# Antibody edits at the helical face of a transcriptional repressor

The binder, an antibody Fv, covered a largely helical patch on a transcriptional repressor from unclassified Candidatus Sulfomarinibacter. Arginines and threonines lined this surface, which extended to the start of the target chain. All structures and outcomes below came from computational prediction, and none was measured in a laboratory.

Target sequence: MQRRIILGAVLDLDNHPSADQVFDAVAEREPGIARTTVYRTLDHLARIGIITKACHPGRVARFDVRTELHHHLVCLHCDEFVDLDHDAFDGLTIPDTSAYGFEVSDYRVHVRGICRNCLEKTSKEESR

Starting antibody: VH: QVQLVQSGAEVKKPGSSVKVSCKASGGNFLDYDVGWVRQAPGQGLEWMGVILPKYDVPDYPQRFQGRVTITADESTATAYMELRSLRSDDTAVYYCARFQGLAVFGPRKVYWGQGTLVTVSS VL: DIQMTQSPSSLSASVGDRVTITCRASDMVDNEVNWYQHKPGEAPKLLIYSASILQTGVPSRFSGSGSGTDFTLTINNLQPEDFATYYCQQDYADPYSFGGGTKVEIK

Structure prediction before any mutation:
Amino acid sequence: MQRRIILGAVLDLDNHPSADQVFDAVAEREPGIARTTVYRTLDHLARIGIITKACHPGRVARFDVRTELHHHLVCLHCDEFVDLDHDAFDGLTIPDTSAYGFEVSDYRVHVRGICRNCLEKTSKEESR
Amino acid sequence: QVQLVQSGAEVKKPGSSVKVSCKASGGNFLDYDVGWVRQAPGQGLEWMGVILPKYDVPDYPQRFQGRVTITADESTATAYMELRSLRSDDTAVYYCARFQGLAVFGPRKVYWGQGTLVTVSS
Amino acid sequence: DIQMTQSPSSLSASVGDRVTITCRASDMVDNEVNWYQHKPGEAPKLLIYSASILQTGVPSRFSGSGSGTDFTLTINNLQPEDFATYYCQQDYADPYSFGGGTKVEIK
Repeated sequence: MQRRIILGAVLDLDNHPSADQVFDAVAEREPGIARTTVYRTLDHLARIGIITKACHPGRVARFDVRTELHHHLVCLHCDEFVDLDHDAFDGLTIPDTSAYGFEVSDYRVHVRGICRNCLEKTSKEESR
Repeated sequence: QVQLVQSGAEVKKPGSSVKVSCKASGGNFLDYDVGWVRQAPGQGLEWMGVILPKYDVPDYPQRFQGRVTITADESTATAYMELRSLRSDDTAVYYCARFQGLAVFGPRKVYWGQGTLVTVSS
Repeated sequence: DIQMTQSPSSLSASVGDRVTITCRASDMVDNEVNWYQHKPGEAPKLLIYSASILQTGVPSRFSGSGSGTDFTLTINNLQPEDFATYYCQQDYADPYSFGGGTKVEIK
């Protein structure tokens, strides 16, 4: 029961929700639910492949109902995640990795930058 | 192999506080939750709360809300349980336990500390 | 918070007996109930998880059943090492909770 409500919240949120955002949505329907229960459930759903957990260093984890391979554009200031289609980097050449003893299965691209909104806020603060 | 070593026995006066440590070795500290359980003499097992080190988020039973604080320090792989405003009925053996939370397929991995006797007497 | 009500609080039995211990949750916990064995001076030992799944290394004379709110631990062919206190525990929702325990004593 709780797993369905939590998964439903991930589905209903329209922007790669964080665990905190999922908790806030679930708590509106289930006021007595513990934050630890929601967080543990999200990690479990990601571990078994029902949702995807997207992380990058120094940032909070985001959850995504898309389980197919795709890429992300990430704002380093506000943590906004934007989906990039799987074919956005079809022209990317993976170096020959046979010398390292690896058999490559896939890759994921995180394009990191600063979104327009954050750039505008930074410019405004500096001009003061 | 995960091993848990707790701090030594303590004797405390009513009204004071105690902080019990639980040092983990082996495994990845963030992969397991850390729970705390106590058993008073002649009593059953009593859940005191948990921390999820990955999120640095604790949860406590209503009866301990406001008196207990559970924390984790990833850099030393150590969890702590602090119980404040001690009473004589807080005399108990306190255990830490490390476990993967919900729905782990295959054998459940649960590791227990050796226990820490806390005696509250005037 | 979910309360676990365990029955009986104690029982006397002989080696070879079949014993049954019950546990009832105050709210739906699906199948998220564990059974522990606890002997003085030792840490609790997990016997059964997810209501009915035997932990590695636990003898098959232990079995668990139930779902929803009502759960049962059964020990067949009781052995001398089985005299201990047994606890149910829900891990469905934080905070977790234990039943009051059942002390299994030699008759």

Numbering runs sequentially along each chain. Antibody residues are marked heavy or light, and all others belong to the target. Each candidate was built on and compared with the reference, the leading design at that point.

## Around target Thr36 and Arg40

The first candidate carried heavy L52Q, in CDR-H2, where the leucine had rested against target Thr36 and Arg40. Computed binding went down sharply, and no reliable placement of the antibody emerged. Glutamine probably put a polar amide where a compact hydrocarbon suited the threonine methyl group and the arginine stem.

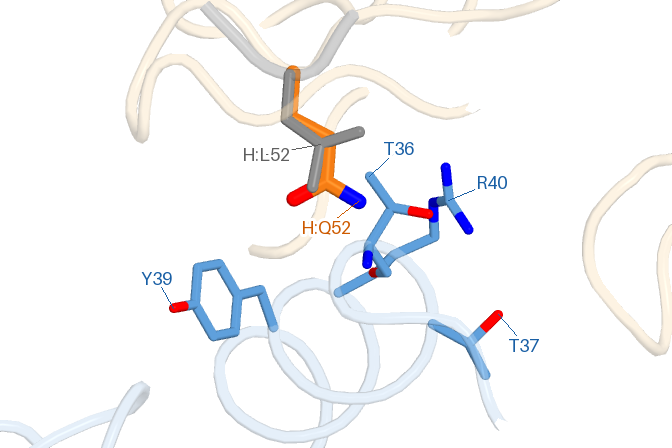
Heavy L52Q is overlaid on the reference pose near target Thr36 and Arg40, with the old side chain gray, the new one orange and target residues blue. In every panel, a dashed line is a polar contact in that particular model; some don't hold up in repeat predictions, and the text doesn't count them.

The next candidate combined heavy L102F with light D94T. Heavy Leu102, in CDR-H3, had touched Arg40 and Thr41, while light Asp94, in CDR-L3, had hydrogen-bonded to Thr36 and Thr37 and formed a salt bridge with Arg40. The modelled interaction became much weaker, leaving the new contacts uncertain. Threonine could not preserve the salt bridge, although the bulkier phenylalanine may also have contributed.

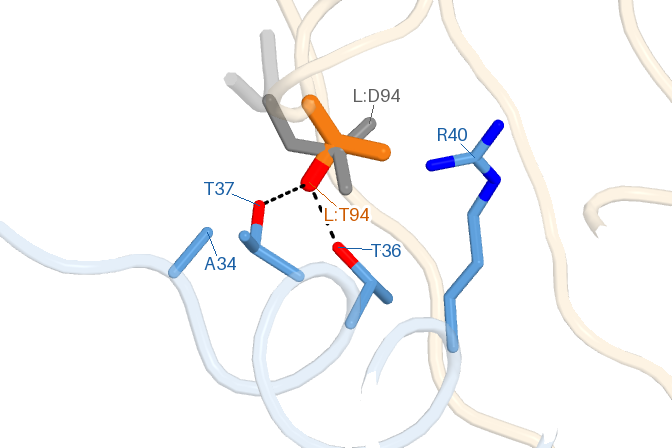
Light D94T is shown with target Ala34, Thr36, Thr37 and Arg40.

Heavy L52W was paired with light Y92I, replacing the leucine against Thr36 and Arg40 and a CDR-L3 tyrosine that lay on Gln2. The calculation strongly disfavored the pair and did not settle on a binding position. Tryptophan may have been too large for the leucine's space, or isoleucine a poor substitute for the tyrosine's flat ring.

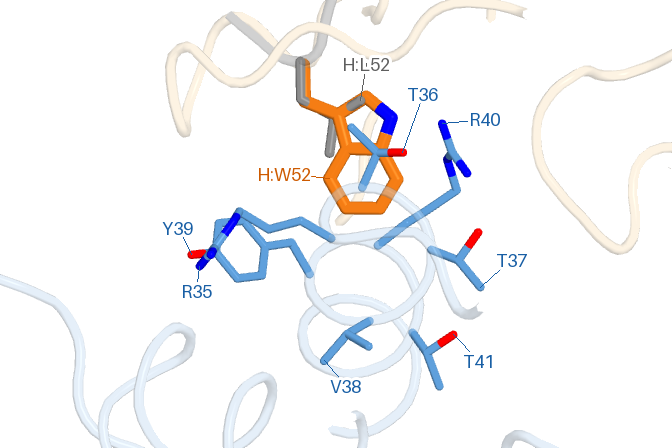
Heavy L52W is superimposed on the reference pose beside target residues Arg35 through Thr41.

Light A93N changed a CDR-L3 alanine that had only grazed Gln2 and Thr37. Predicted affinity was higher, and this candidate became the reference. The asparagine hydrogen-bonded to Thr37 and to the backbone of Gly32 and Ala34, in the loop preceding the helix. Its amide, able to both donate and accept hydrogen bonds, apparently engaged polar groups that alanine had left unused.

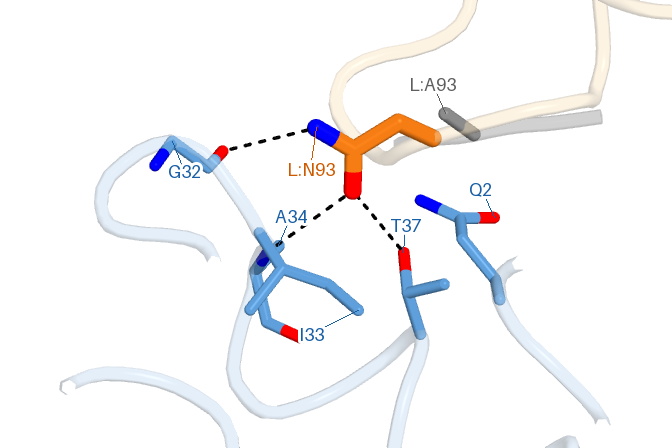
Light A93N is shown with target Gln2, Gly32, Ile33, Ala34 and Thr37.

## CDR-H2 and CDR-L3 along the helix

Heavy Y55R and light Y92T were introduced together. Heavy Tyr55 had lain against Tyr39 and Asp43 and hydrogen-bonded to the latter, and light Tyr92 had contacted Gln2. Computed binding fell steeply, with no dependable model of the complex. Arginine could in principle pair with Asp43, but that possibility evidently did not offset the removal of both aromatic rings.

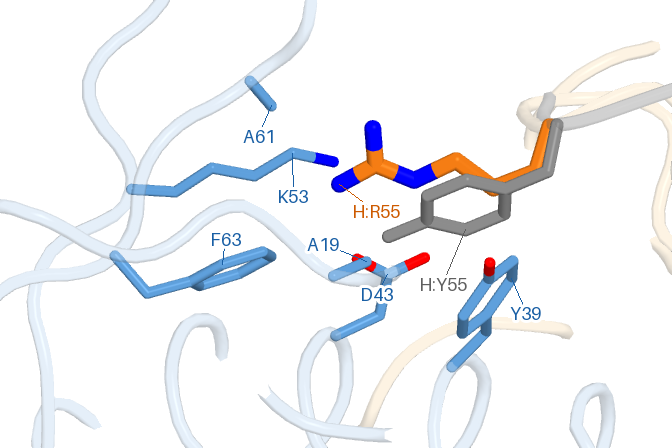
Heavy Y55R is overlaid on the reference pose near target Tyr39, Asp43 and Lys53.

Another candidate joined heavy Y55E to light N93D, altering the tyrosine on Tyr39 and Asp43 and the asparagine bonded to Gly32, Ala34 and Thr37. Predicted affinity was far lower, and the contacts could not be assigned. Either edit could have been responsible. Glutamate may have been repelled by Asp43, while an aspartate side chain cannot normally donate hydrogen bonds to backbone carbonyls as asparagine can.

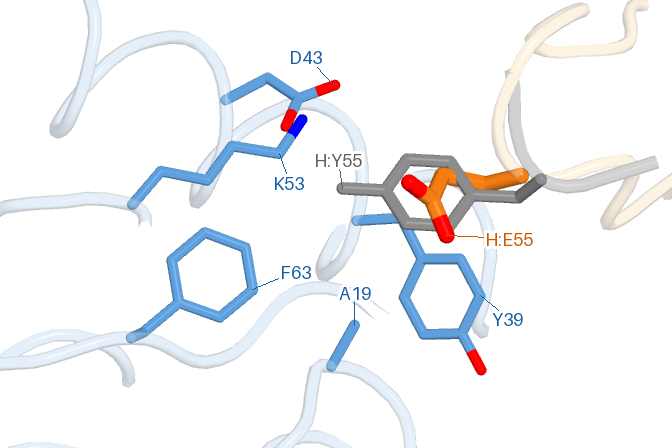
Heavy Y55E is laid onto the reference pose with target Tyr39, Asp43 and Lys53.

Heavy Y55D with light Y92T replaced the tyrosines contacting Tyr39 and Asp43 on one side and Gln2 on the other. The modelled interaction weakened greatly, and the antibody's position was unresolved. Positive and negative replacements at heavy 55 had now fared alike, suggesting that losing the ring mattered more than charge, although each had come with a second edit.

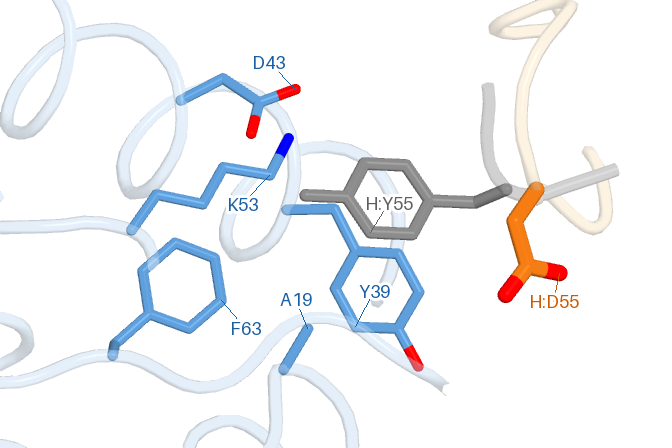
Heavy Y55D is superimposed on the reference pose near target Tyr39, Asp43 and Lys53.

Heavy L52Y was combined with light Y96W. In this reference heavy Leu52 touched Thr36, and light Tyr96 hydrogen-bonded to Arg40. This combination was heavily disfavored by the calculation, which offered no trustworthy arrangement of the partners. Both edits added bulk near the helix, and tryptophan also lacked the tyrosine hydroxyl, so crowding and a lost hydrogen bond were both plausible causes.

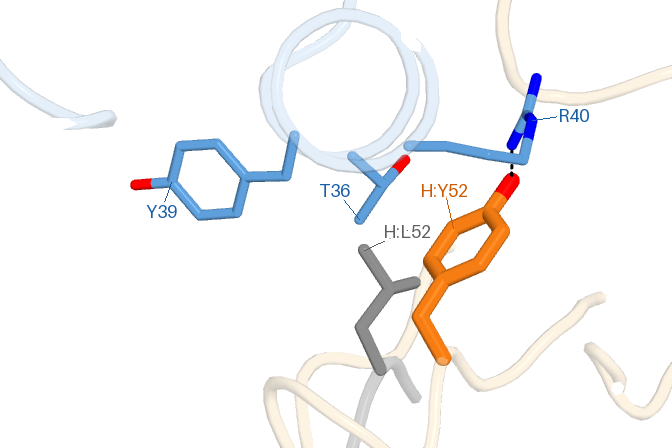
Heavy L52Y is shown with target Thr36, Tyr39 and Arg40.

Heavy D59N exchanged a CDR-H2 aspartate resting on Thr36 for its neutral amide. Computed binding dropped markedly, and no clear binding geometry remained. The modest original contact did not explain so large an effect. The negative charge may have complemented the arginine-rich surface or helped hold the antibody loop in shape.

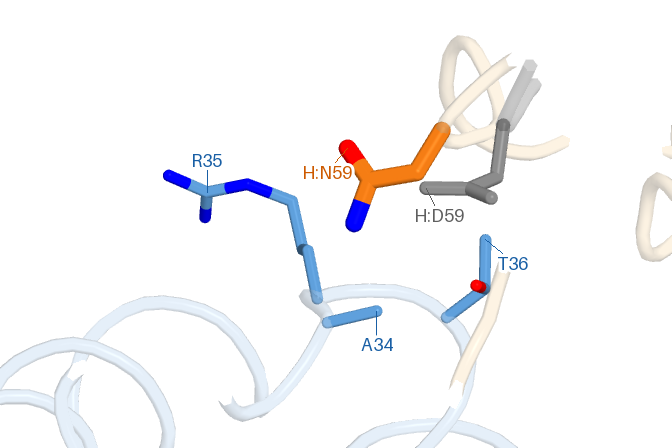
Heavy D59N is overlaid on the reference pose beside target Ala34, Arg35 and Thr36.

## CDR-H3 and target His44

Heavy L102V shortened a leucine that, in the reference, touched Arg40 and His44 and made a backbone hydrogen bond to His44. Predicted affinity was essentially unchanged, and the reference was retained. Valine kept both interactions with His44 but lost the Arg40 contact, which therefore seemed to contribute little.

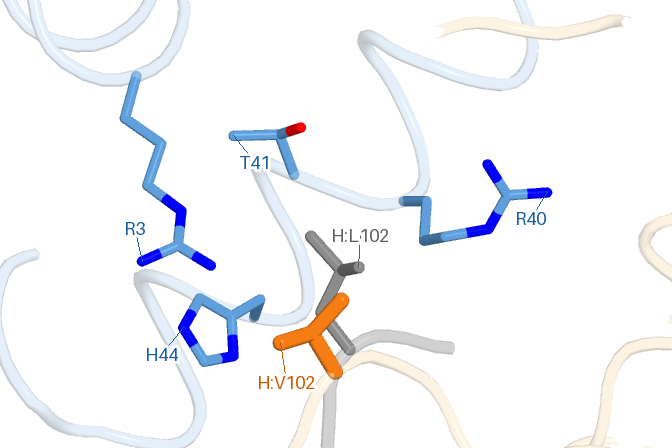
Heavy L102V is shown with target Arg3, Arg40, Thr41 and His44.

Heavy L102I replaced the same leucine, with its Arg40 and His44 contacts, by its isomer. The modelled interaction stayed about as strong, so leucine remained. Isoleucine lay against His44 without the backbone hydrogen bond, and light Asn93 gained a contact with Ile33. An aliphatic side chain beside His44 appeared sufficient, whatever its branching.

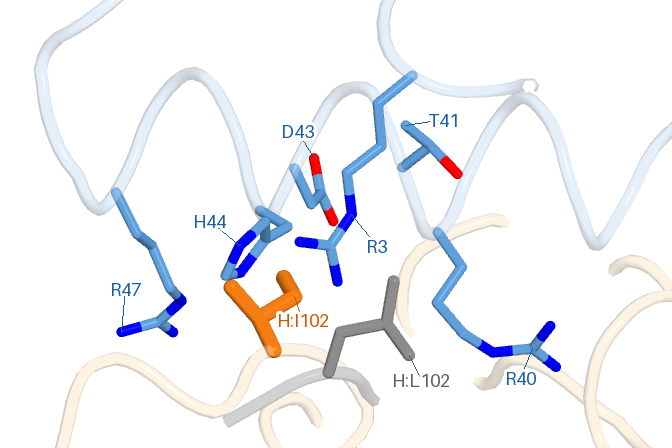
Heavy L102I is shown with target Arg40, Thr41, His44 and Arg47.

## The target surface around Tyr39 and Asp43

Heavy Y55N changed only the tyrosine that lay on Tyr39 and hydrogen-bonded to Asp43. Computed binding went down by a wide margin, and the complex could not be modelled with confidence. With no accompanying edit, this result showed that the prediction depended on heavy Tyr55 itself. Asparagine can form hydrogen bonds, but it probably lacked the reach and broad surface of the phenol ring.

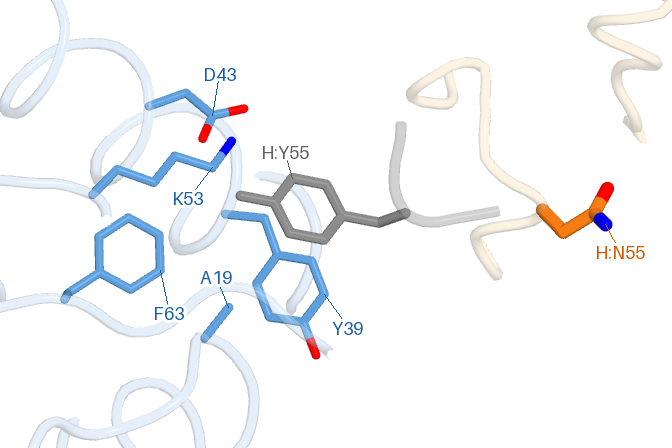
Heavy Y55N is laid onto the reference pose near target Ala19, Tyr39 and Asp43.

Heavy Y55L/D59E altered that same tyrosine on Tyr39 and Asp43, along with the aspartate against Thr36. Predicted affinity was much lower, and the new interface was undefined. Leucine offered a hydrophobic surface without a ring or hydroxyl, and glutamate kept the charge on a longer side chain. Either mismatch might have accounted for the loss.

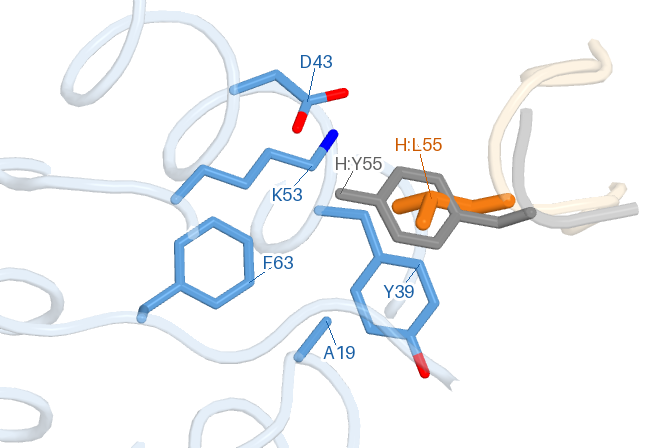
Heavy Y55L is superimposed on the reference pose with target Ala19, Tyr39 and Asp43.

## The margins of the interface

Heavy P58A was paired with light N31D. The CDR-H2 proline had only brushed Thr36, and the CDR-L1 asparagine had no persistent target contact. The calculation favored this candidate, and both edits passed into the reference. Alanine still only skimmed Thr36 and aspartate found no lasting partner, so the contacts did not explain the gain. A less constrained loop or longer-range attraction to the basic surface may have helped, but neither edit was tested alone.

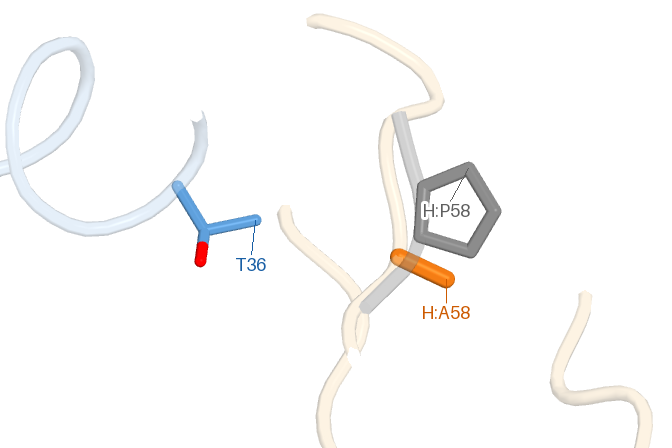
Heavy P58A is shown beside target Thr36.

Heavy K54F replaced a CDR-H2 lysine that formed a salt bridge with Asp43 but also sat close to the positive charge of target Lys53. The modelled interaction grew stronger, and the edit was kept. Phenylalanine settled against Lys53 and Ala61, and light Tyr96 gained a packing contact with Arg40. Relief of charge repulsion and the new nonpolar contact probably outweighed the lost salt bridge.

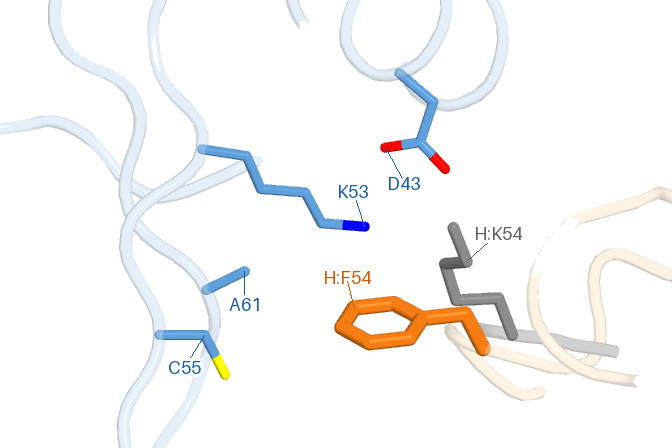
Heavy K54F is shown with target Asp43, Lys53, Cys55 and Ala61.

## The interface as a whole

The best design carried heavy K54F/P58A and light N31D/A93N. Its predicted affinity was far higher than that of the starting antibody, although the modelled interface was only moderately certain.

Final antibody: VH: QVQLVQSGAEVKKPGSSVKVSCKASGGNFLDYDVGWVRQAPGQGLEWMGVILPFYDVADYPQRFQGRVTITADESTATAYMELRSLRSDDTAVYYCARFQGLAVFGPRKVYWGQGTLVTVSS VL: DIQMTQSPSSLSASVGDRVTITCRASDMVDDEVNWYQHKPGEAPKLLIYSASILQTGVPSRFSGSGSGTDFTLTINNLQPEDFATYYCQQDYNDPYSFGGGTKVEIK

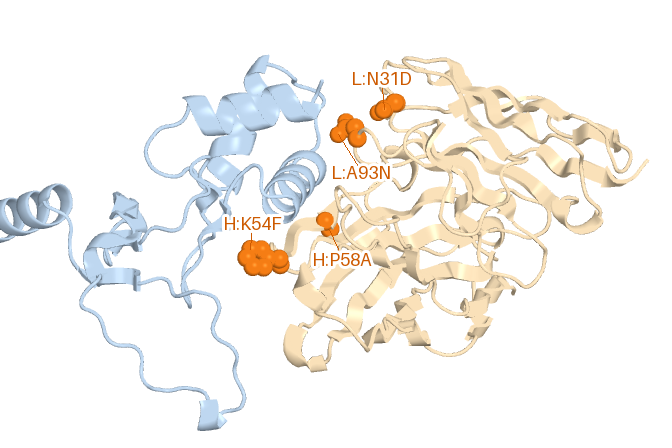
The final complex is shown with the target pale blue, the binder pale orange and the side chains that differ from the start as orange spheres.

The predictions favored a binder centered on the target helix bearing Thr36, Tyr39 and Arg40. Arg40 was met by acidic heavy Asp33 and light Asp94 and by light Tyr96, and light Asp94 also bonded to Thr36 and Thr37. Heavy Leu52 and Val57 supplied compact nonpolar cover, heavy Tyr55 provided a ring for Tyr39 and a hydroxyl for Asp43, and aspartate was preferred at heavy 59. Toward the edges, the calculation favored an amide at light 93 for the Gly32 to Ala34 backbone, and phenylalanine over lysine at heavy 54 beside Lys53 and Ala61. Leucine, valine and isoleucine served about equally at heavy 102.

The clearest changes to avoid, according to these predictions, were glutamine at heavy 52, asparagine at heavy 55 or 59, and a positive charge next to Lys53. Aromatic residues at heavy 52 or 102, the other replacements of heavy Tyr55, glutamate at heavy 59, aspartate at light 93 and edits of light Tyr92, Asp94 or Tyr96 were disfavored only in combinations, so their individual costs remained uncertain.